Designing a Minibinder Against a Pasteurellaceae Glycosyl Transferase

A largely nonpolar protein surface edged with charged and polar groups poses a double problem: a binder must cover the greasy part closely while accommodating the rim. Such a site, built mostly of helices, was the goal here on a glycosyl transferase from Pasteurellaceae. All structures and binding effects described were predicted by computation, not measured in a laboratory.

Target sequence: MDTDDICMPERFEKQVAFIEQNPETVIFGGQIAEFGQDIHDLVAYRNVPTTVEEIVRFTRLRCPFNHMTVAYQKSKVLEVGGYQDLQEDYYLWIKLIAQFKQVANLPDLLVYARVGNGMVGRRRGMAQAEAEWRLYKLKNRCQIHDPISGFGIFIMRAIPRLLPVSALKKVYGFAQKIKLKKTTDCSVVFCY

Starting binder: MSIYEEALKYLTREQRIFIAEAVLEVLNDPRNPKNFSEEVLNEVFARMLKASLEAQGLGDEEIAEIWRKELPDVSEYIKEKGN

Computed backbone of the complex, before any changes:
Amino acid sequence: MDTDDICMPERFEKQVAFIEQNPETVIFGGQIAEFGQDIHDLVAYRNVPTTVEEIVRFTRLRCPFNHMTVAYQKSKVLEVGGYQDLQEDYYLWIKLIAQFKQVANLPDLLVYARVGNGMVGRRRGMAQAEAEWRLYKLKNRCQIHDPISGFGIFIMRAIPRLLPVSALKKVYGFAQKIKLKKTTDCSVVFCY
Amino acid sequence: MSIYEEALKYLTREQRIFIAEAVLEVLNDPRNPKNFSEEVLNEVFARMLKASLEAQGLGDEEIAEIWRKELPDVSEYIKEKGN
């Protein structure tokens, strides 16, 4: 846990109680509230879904766990190969979720995090796009998504890392012109 | 000229090769529907490009919400064309 983050007083009691009632759970996390000046100045919540079905669906789009809140079975992490140097925690969580369905998030706020803490700026360039492509391949192989829906997610995540806004607008303008020129079912498709 | 080709104009050579290789891998995935076509990829690209513009300046949670809205449309489009 980062030095600026605040662990809720009941966090460990709630985590232990959950484990005792759900010993089969492979990994679970919880919710985070963000604060500005102090914890009485709440500015946002990092909400993650709580049920297995919602977690699996959420995993298609982004990481389903708040990293600083997770508890997991070490043996299950080792079974999927453990941590890898060049991959985010999200890669590990995808492997766990794909192999083991005993996953959850507590609805409880477990950590208060200061806004801007963590220093995670938006990474740009080729390295970030390659990371998104590696996530695509893992999720596709694990059947978290189909190839085409996954490609859409990859494009949406990777393109902003490669192109400035001005270039995105020019490509979008071109896409609108193509839509106007088509004589097939393209107009029907775009109306949906 | 496809939307892919237009986007490629604004990429470096290395970036163009990377995107082209990704596109080829998706086009050749055996799990694609029997009537899968480049038209489906163009539609997916156009929708995700629009979503990228709408996401400009937004945080990760707002971006994920835009993606949730667009993904069901793409999946149903594929089913209508493929199934």

Each candidate was made from, and compared with, the template, meaning the best design so far. Mutations were always in the 83-residue binder; residues numbered above 83 belong to the target, and lower-numbered target residues are identified as such.

1. Leucine 71, which lay against Ser149 and Ile153 from helix 4, was mutated to methionine. This variant's predicted binding was stronger than the template's, and it became the new template. Met71 kept only Ser149, but the binder shifted and its Trp67 reached Ile153. The flexible, unbranched chain may have let the helix settle better.

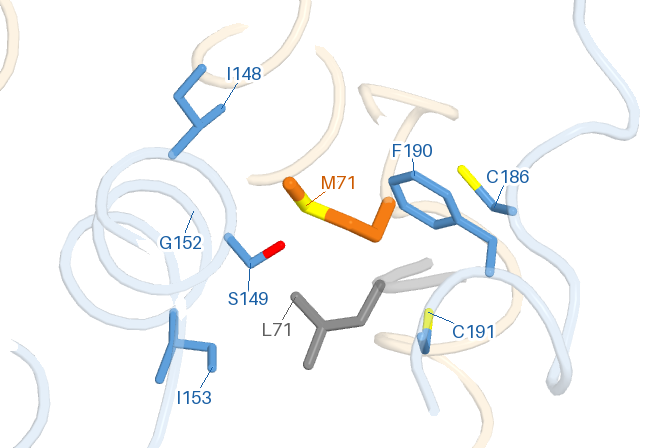
Leucine 71 to methionine near target Ser149 and Ile153, with the old side chain gray, the new one orange and target residues blue. Here and below, any dashes link polar atoms that lie close in one sampled model; the text goes by what most predictions agree on, which may be fewer bonds.

2. Leucine 11 was changed to asparagine, lysine 50 to arginine and leucine 53 to alanine. Leu11, in a loop, had touched Leu162 and Leu163; in helix 3, Lys50 had met Tyr172, and Leu53 had met Leu168, Lys169 and Tyr172. Predicted affinity decreased sharply, and no reliable bound arrangement emerged. A polar amide beside two leucines was one plausible cause, though not an isolated one.

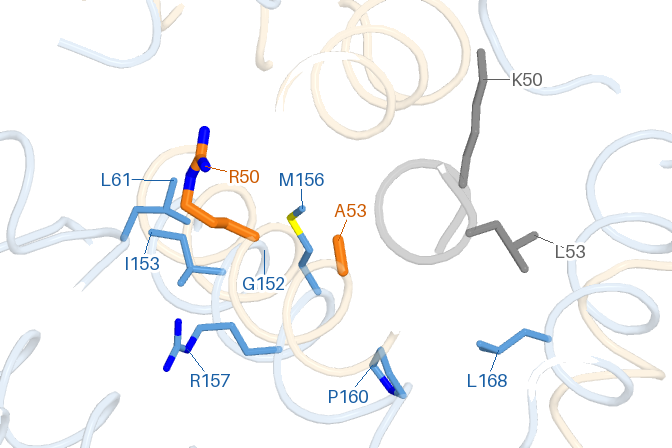
Leucine 53 to alanine and lysine 50 to arginine, laid onto the template's pose, near target Pro160 and Leu168.

3. Leucine 53 to alanine was combined with methionine 71 to leucine and valine 74 to leucine. The old residues had contacted the Leu168 patch, Ser149 and Ile148, respectively. In the model, the combination impaired binding. Ala53 retained only Tyr172, and Leu74 found no lasting partner. Leu71 took Ile153 back while the binder's Trp67 lost it, perhaps undoing the earlier gain.

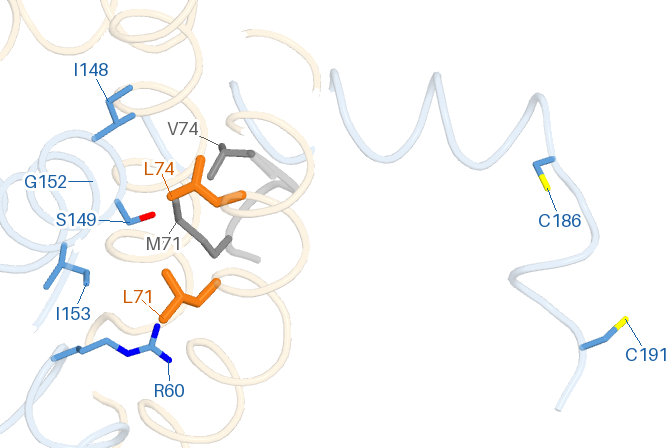
Methionine 71 to leucine and valine 74 to leucine, near target Ile148, Ser149 and Ile153.

4. Leucine 11 was mutated to alanine, lysine 50 to valine and serine 75 to leucine. Leu11 had rested on Leu162 and Leu163 and Lys50 on Tyr172, while Ser75 in helix 4 had no regular partner. Computed binding was stronger, and all three mutations entered the template. Ala11 grazed Leu163, Val50 kept Tyr172, and Leu75 brushed Ile148 and Ser149. The binder shifted, and its Gln15 gained a hydrogen bond to the Leu162 backbone. A smaller residue 11 may have made room, but credit could not be divided.

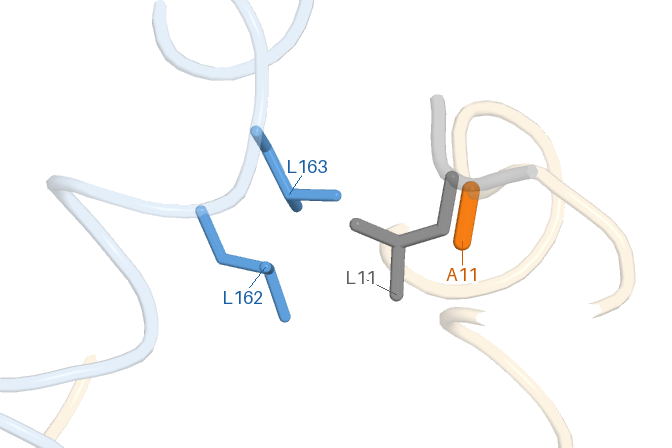
Leucine 11 to alanine beside target Leu162 and Leu163.

5. Glutamate 6 was changed to histidine, serine 52 to threonine and glutamate 61 to phenylalanine. Glu6 in helix 1 had touched Val171 and Phe174, Ser52 had touched Met156, and Glu61 had formed a salt bridge with the target's Arg62. Predicted affinity decreased. His6 kept both partners and Thr52 moved to Pro160, but Phe61 only skimmed the target's Phe58 and Arg62. The lost charge pair probably contributed.

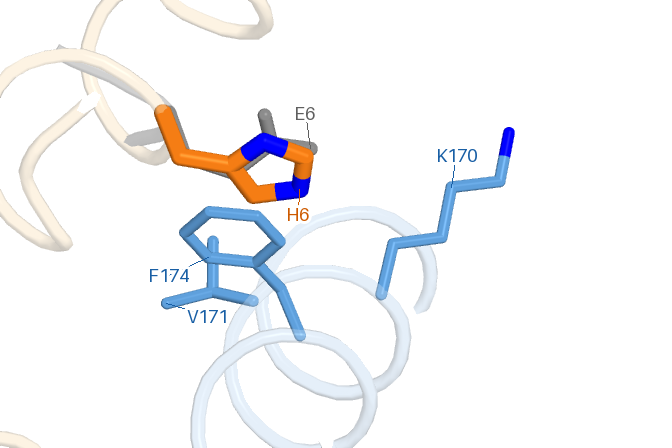
Glutamate 6 to histidine near target Lys170, Val171 and Phe174.

6. Glutamate 6, lying against Val171 and Phe174, was mutated alone to lysine. The modelled change severely impaired binding, leaving no trustworthy complex. Those nonpolar contacts did not explain the loss, although a positive charge might have been repelled by nearby Lys170.

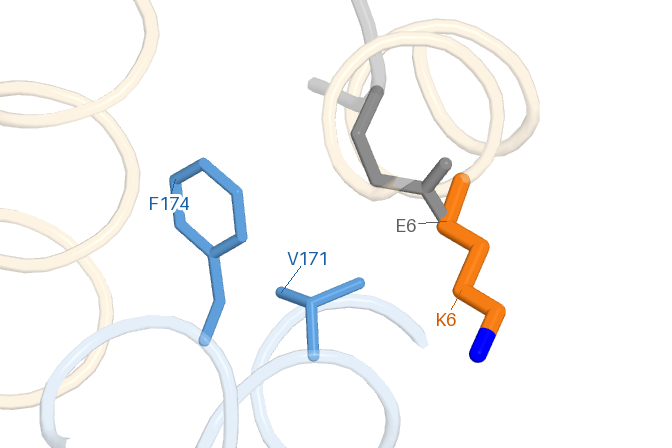
Glutamate 6 to lysine beside target Val171 and Phe174.

7. Glutamate 6 was changed to leucine, leucine 41 to phenylalanine and leucine 49 to glutamine. Glu6 had contacted Val171 and Phe174; in helix 3, Leu41 had covered Phe151, and Leu49 had covered Ile159 and Pro160. Predicted binding was far weaker than the template's. Phe41 kept Phe151, but Gln49 moved to Val171, which helix 1 largely released, Leu6 scarcely reaching it. An amide probably suited this oily patch poorly.

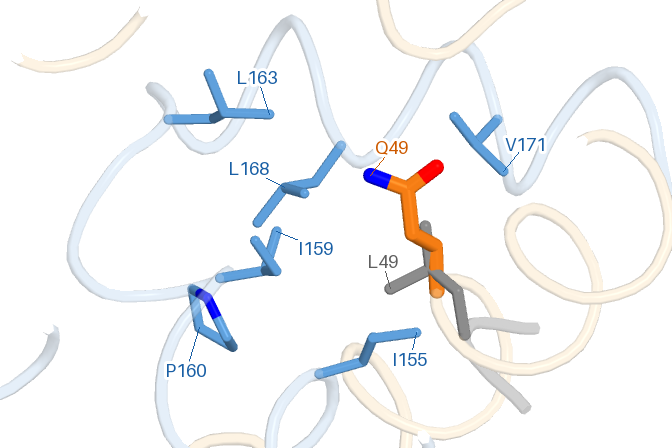
Leucine 49 to glutamine among target Ile159, Pro160 and Val171.

8. Isoleucine 3, which met Phe174 and Ala175 from helix 1, was shortened to valine. Predicted affinity was maintained, and the template was kept. Val3 reached the same partners, suggesting that the extra carbon was dispensable.

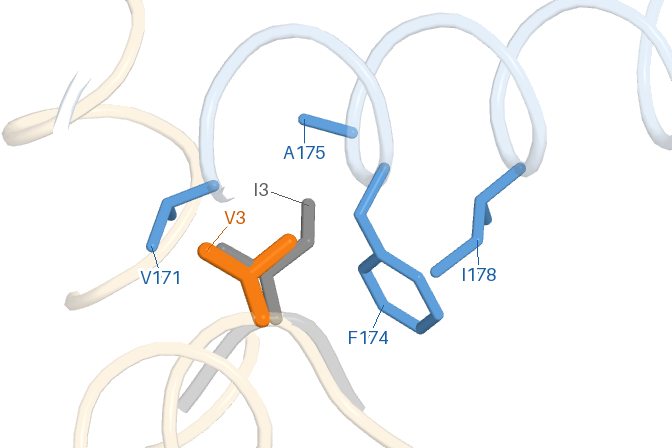
Isoleucine 3 to valine near target Phe174 and Ala175.

9. Arginine 68 in helix 4, in marginal contact with the target's Leu61, was mutated to glutamate. In the model this left binding essentially unaffected, and it was not adopted. Glu68 made no persistent contact, so the position was probably too peripheral for charge to matter.

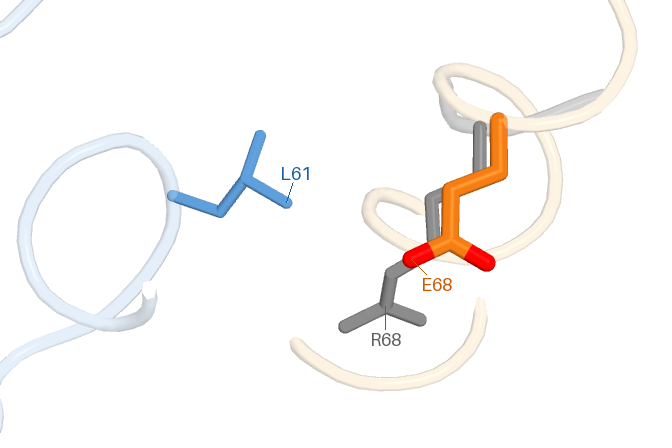
Arginine 68 to glutamate near target Leu61.

10. Valine 50 was changed to lysine, methionine 71 to leucine and leucine 75 to alanine. Val50 had touched Tyr172, Met71 had touched Ser149, and Leu75 had grazed Ile148 and Ser149. Computed binding was much weaker. Lys50 kept Tyr172, but Leu71 made only glancing contacts, Ala75 made no stable ones, and the binder's Leu49 left Ile159 and Pro160. Removing several adopted side chains together apparently loosened the fit.

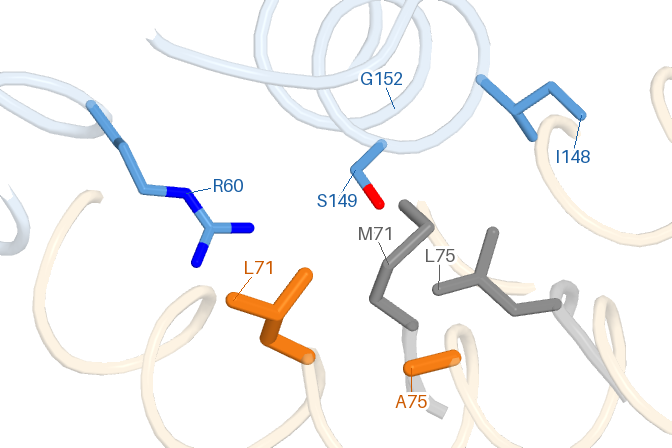
Methionine 71 to leucine and leucine 75 to alanine, near target Ile148 and Ser149.

11. Aspartate 60 in helix 4, which lay against the target's Arg62 and formed a salt bridge with Arg157, was mutated to tyrosine. Predicted affinity decreased. Tyr60 spread over the target's Phe58, Leu61 and Arg62, but the bridge vanished, as did the backbone hydrogen bond from the binder's Leu58 to Arg161. Aromatic packing seemingly could not replace an acid among arginines.

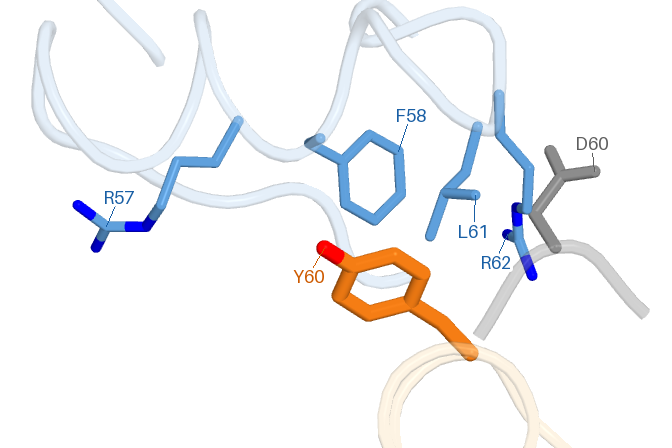
Aspartate 60 to tyrosine near target Phe58, Leu61 and Arg62, with the old binder laid onto the new pose.

12. Glutamate 25 was changed to aspartate, aspartate 29 to glutamate and leucine 41 to lysine. Glu25 in helix 2 had rested on Trp133, loop residue Asp29 had hydrogen-bonded to Asn140 and touched Pro147, and Leu41 had covered Phe151. The modelled mutations greatly impaired binding. The binder shifted: Asp25 kept Trp133 and Glu29 kept Pro147, but the hydrogen bond broke and Lys41 left Phe151. Either the longer acid or the charge beside an aromatic ring could have been responsible.

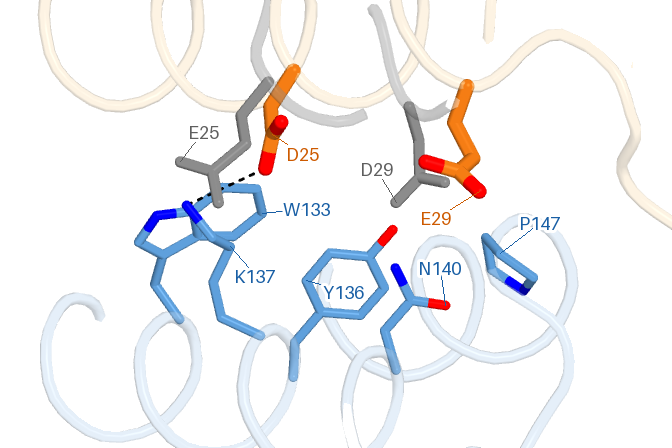
Glutamate 25 to aspartate and aspartate 29 to glutamate, near target Trp133, Asn140 and Pro147.

13. Leucine 53, in contact with Leu168 and Tyr172, was mutated alone to alanine. Predicted binding was on par with that of the template, which remained in place. Ala53 kept only Tyr172, while the binder's Ser52 gained a hydrogen bond to that tyrosine. This suggested that the accompanying mutations had caused the losses in candidates 2 and 3, although their template differed.

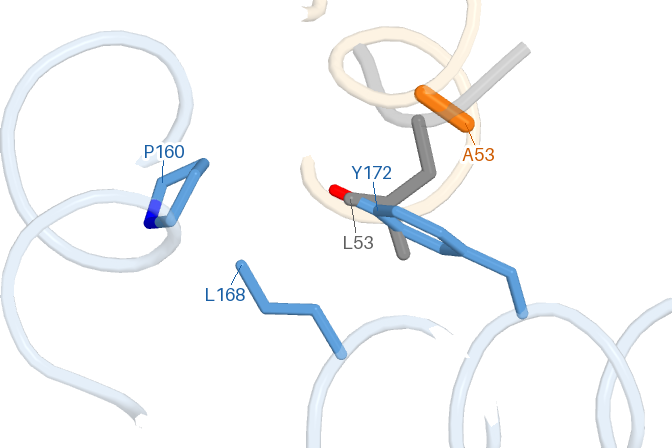
Leucine 53 to alanine near target Leu168 and Tyr172.

14. Arginine 31 was changed to isoleucine, phenylalanine 45 to alanine and leucine 75 to phenylalanine. From its loop, Arg31 had touched Pro147 and hydrogen-bonded to Asn140 and the backbones of Asn140 and His145. Phe45 in helix 3 had covered Phe151, Ile155 and Ile159, and Leu75 had brushed Ile148 and Ser149. Predicted affinity fell steeply, with no dependable binding arrangement. Losing a polar anchor and a central ring together was the likely cause.

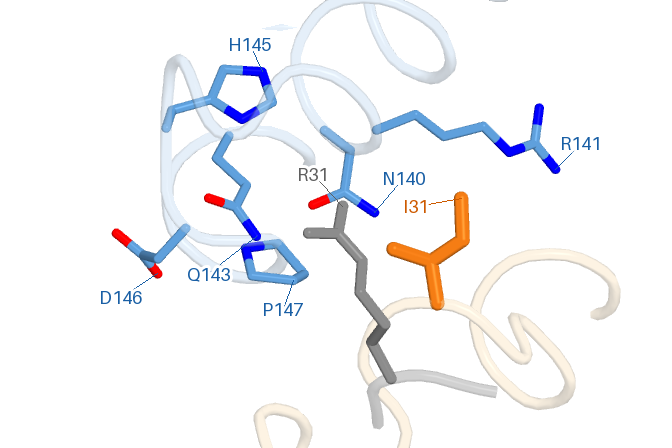
Arginine 31 to isoleucine near target Asn140, His145 and Pro147.

15. Leucine 53, against Leu168 and Tyr172, was enlarged to phenylalanine. In the model, binding was about unchanged, and the template was retained. Phe53 added Val171, but the binder's Leu58 lost Pro160 and Arg161. Position 53 thus appeared tolerant of both small and large nonpolar groups.

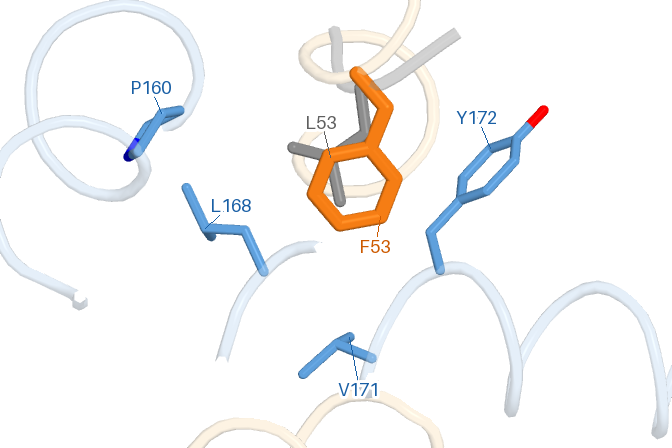
Leucine 53 to phenylalanine near target Leu168, Val171 and Tyr172.

16. Arginine 31, which touched Pro147 and hydrogen-bonded to Asn140 and His145, was mutated alone to tyrosine. Computed binding was far weaker than the template's. Tyr31 held no lasting contact, and the binder's Asp29 also lost its bond to Asn140. Arginine's long reach and hydrogen-bond donors apparently secured the whole loop.

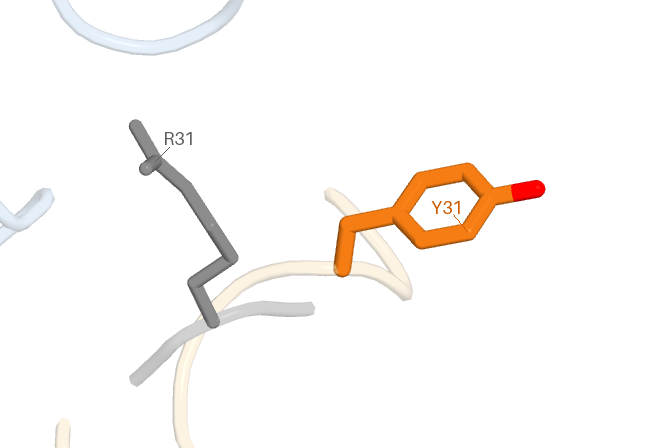
Arginine 31 to tyrosine, with the old binder laid onto the new pose and no target residue close enough to be drawn.

Candidate 4 was the best overall, carrying Ala11, Val50, Met71 and Leu75. It was predicted to bind far better than the starting design, with a confidently modelled interface.

Final binder: MSIYEEALKYATREQRIFIAEAVLEVLNDPRNPKNFSEEVLNEVFARMLVASLEAQGLGDEEIAEIWRKEMPDVLEYIKEKGN

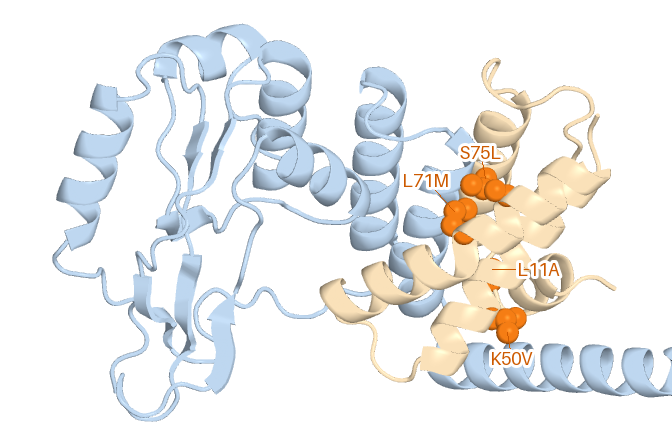
The final complex, with the target pale blue, the binder pale orange and side chains that differ from the start as orange spheres.

For this target, the predictions favored a nonpolar center held by specific polar contacts at the rim. The binder's Phe18 and Val26 covered the Trp133 region, Leu41, Phe45, Met48 and Leu49 covered the stretch from Phe151 to Pro160, and Trp67 lay against Ile153 and Met156, although none was tested singly. Methionine was preferred to leucine at 71, while Ala11, Val50 and Leu75 helped as a set. At the rim, single mutations supported glutamate at 6, arginine at 31 and aspartate at 60; combined mutations more tentatively supported Asp29 and Glu61. Positions 3, 53 and 68 tolerated the changes tried singly. The predictions argued against lysine at 6, against trading polar anchors for aromatic rings and, less conclusively, against polar side chains at 11, 41 and 49.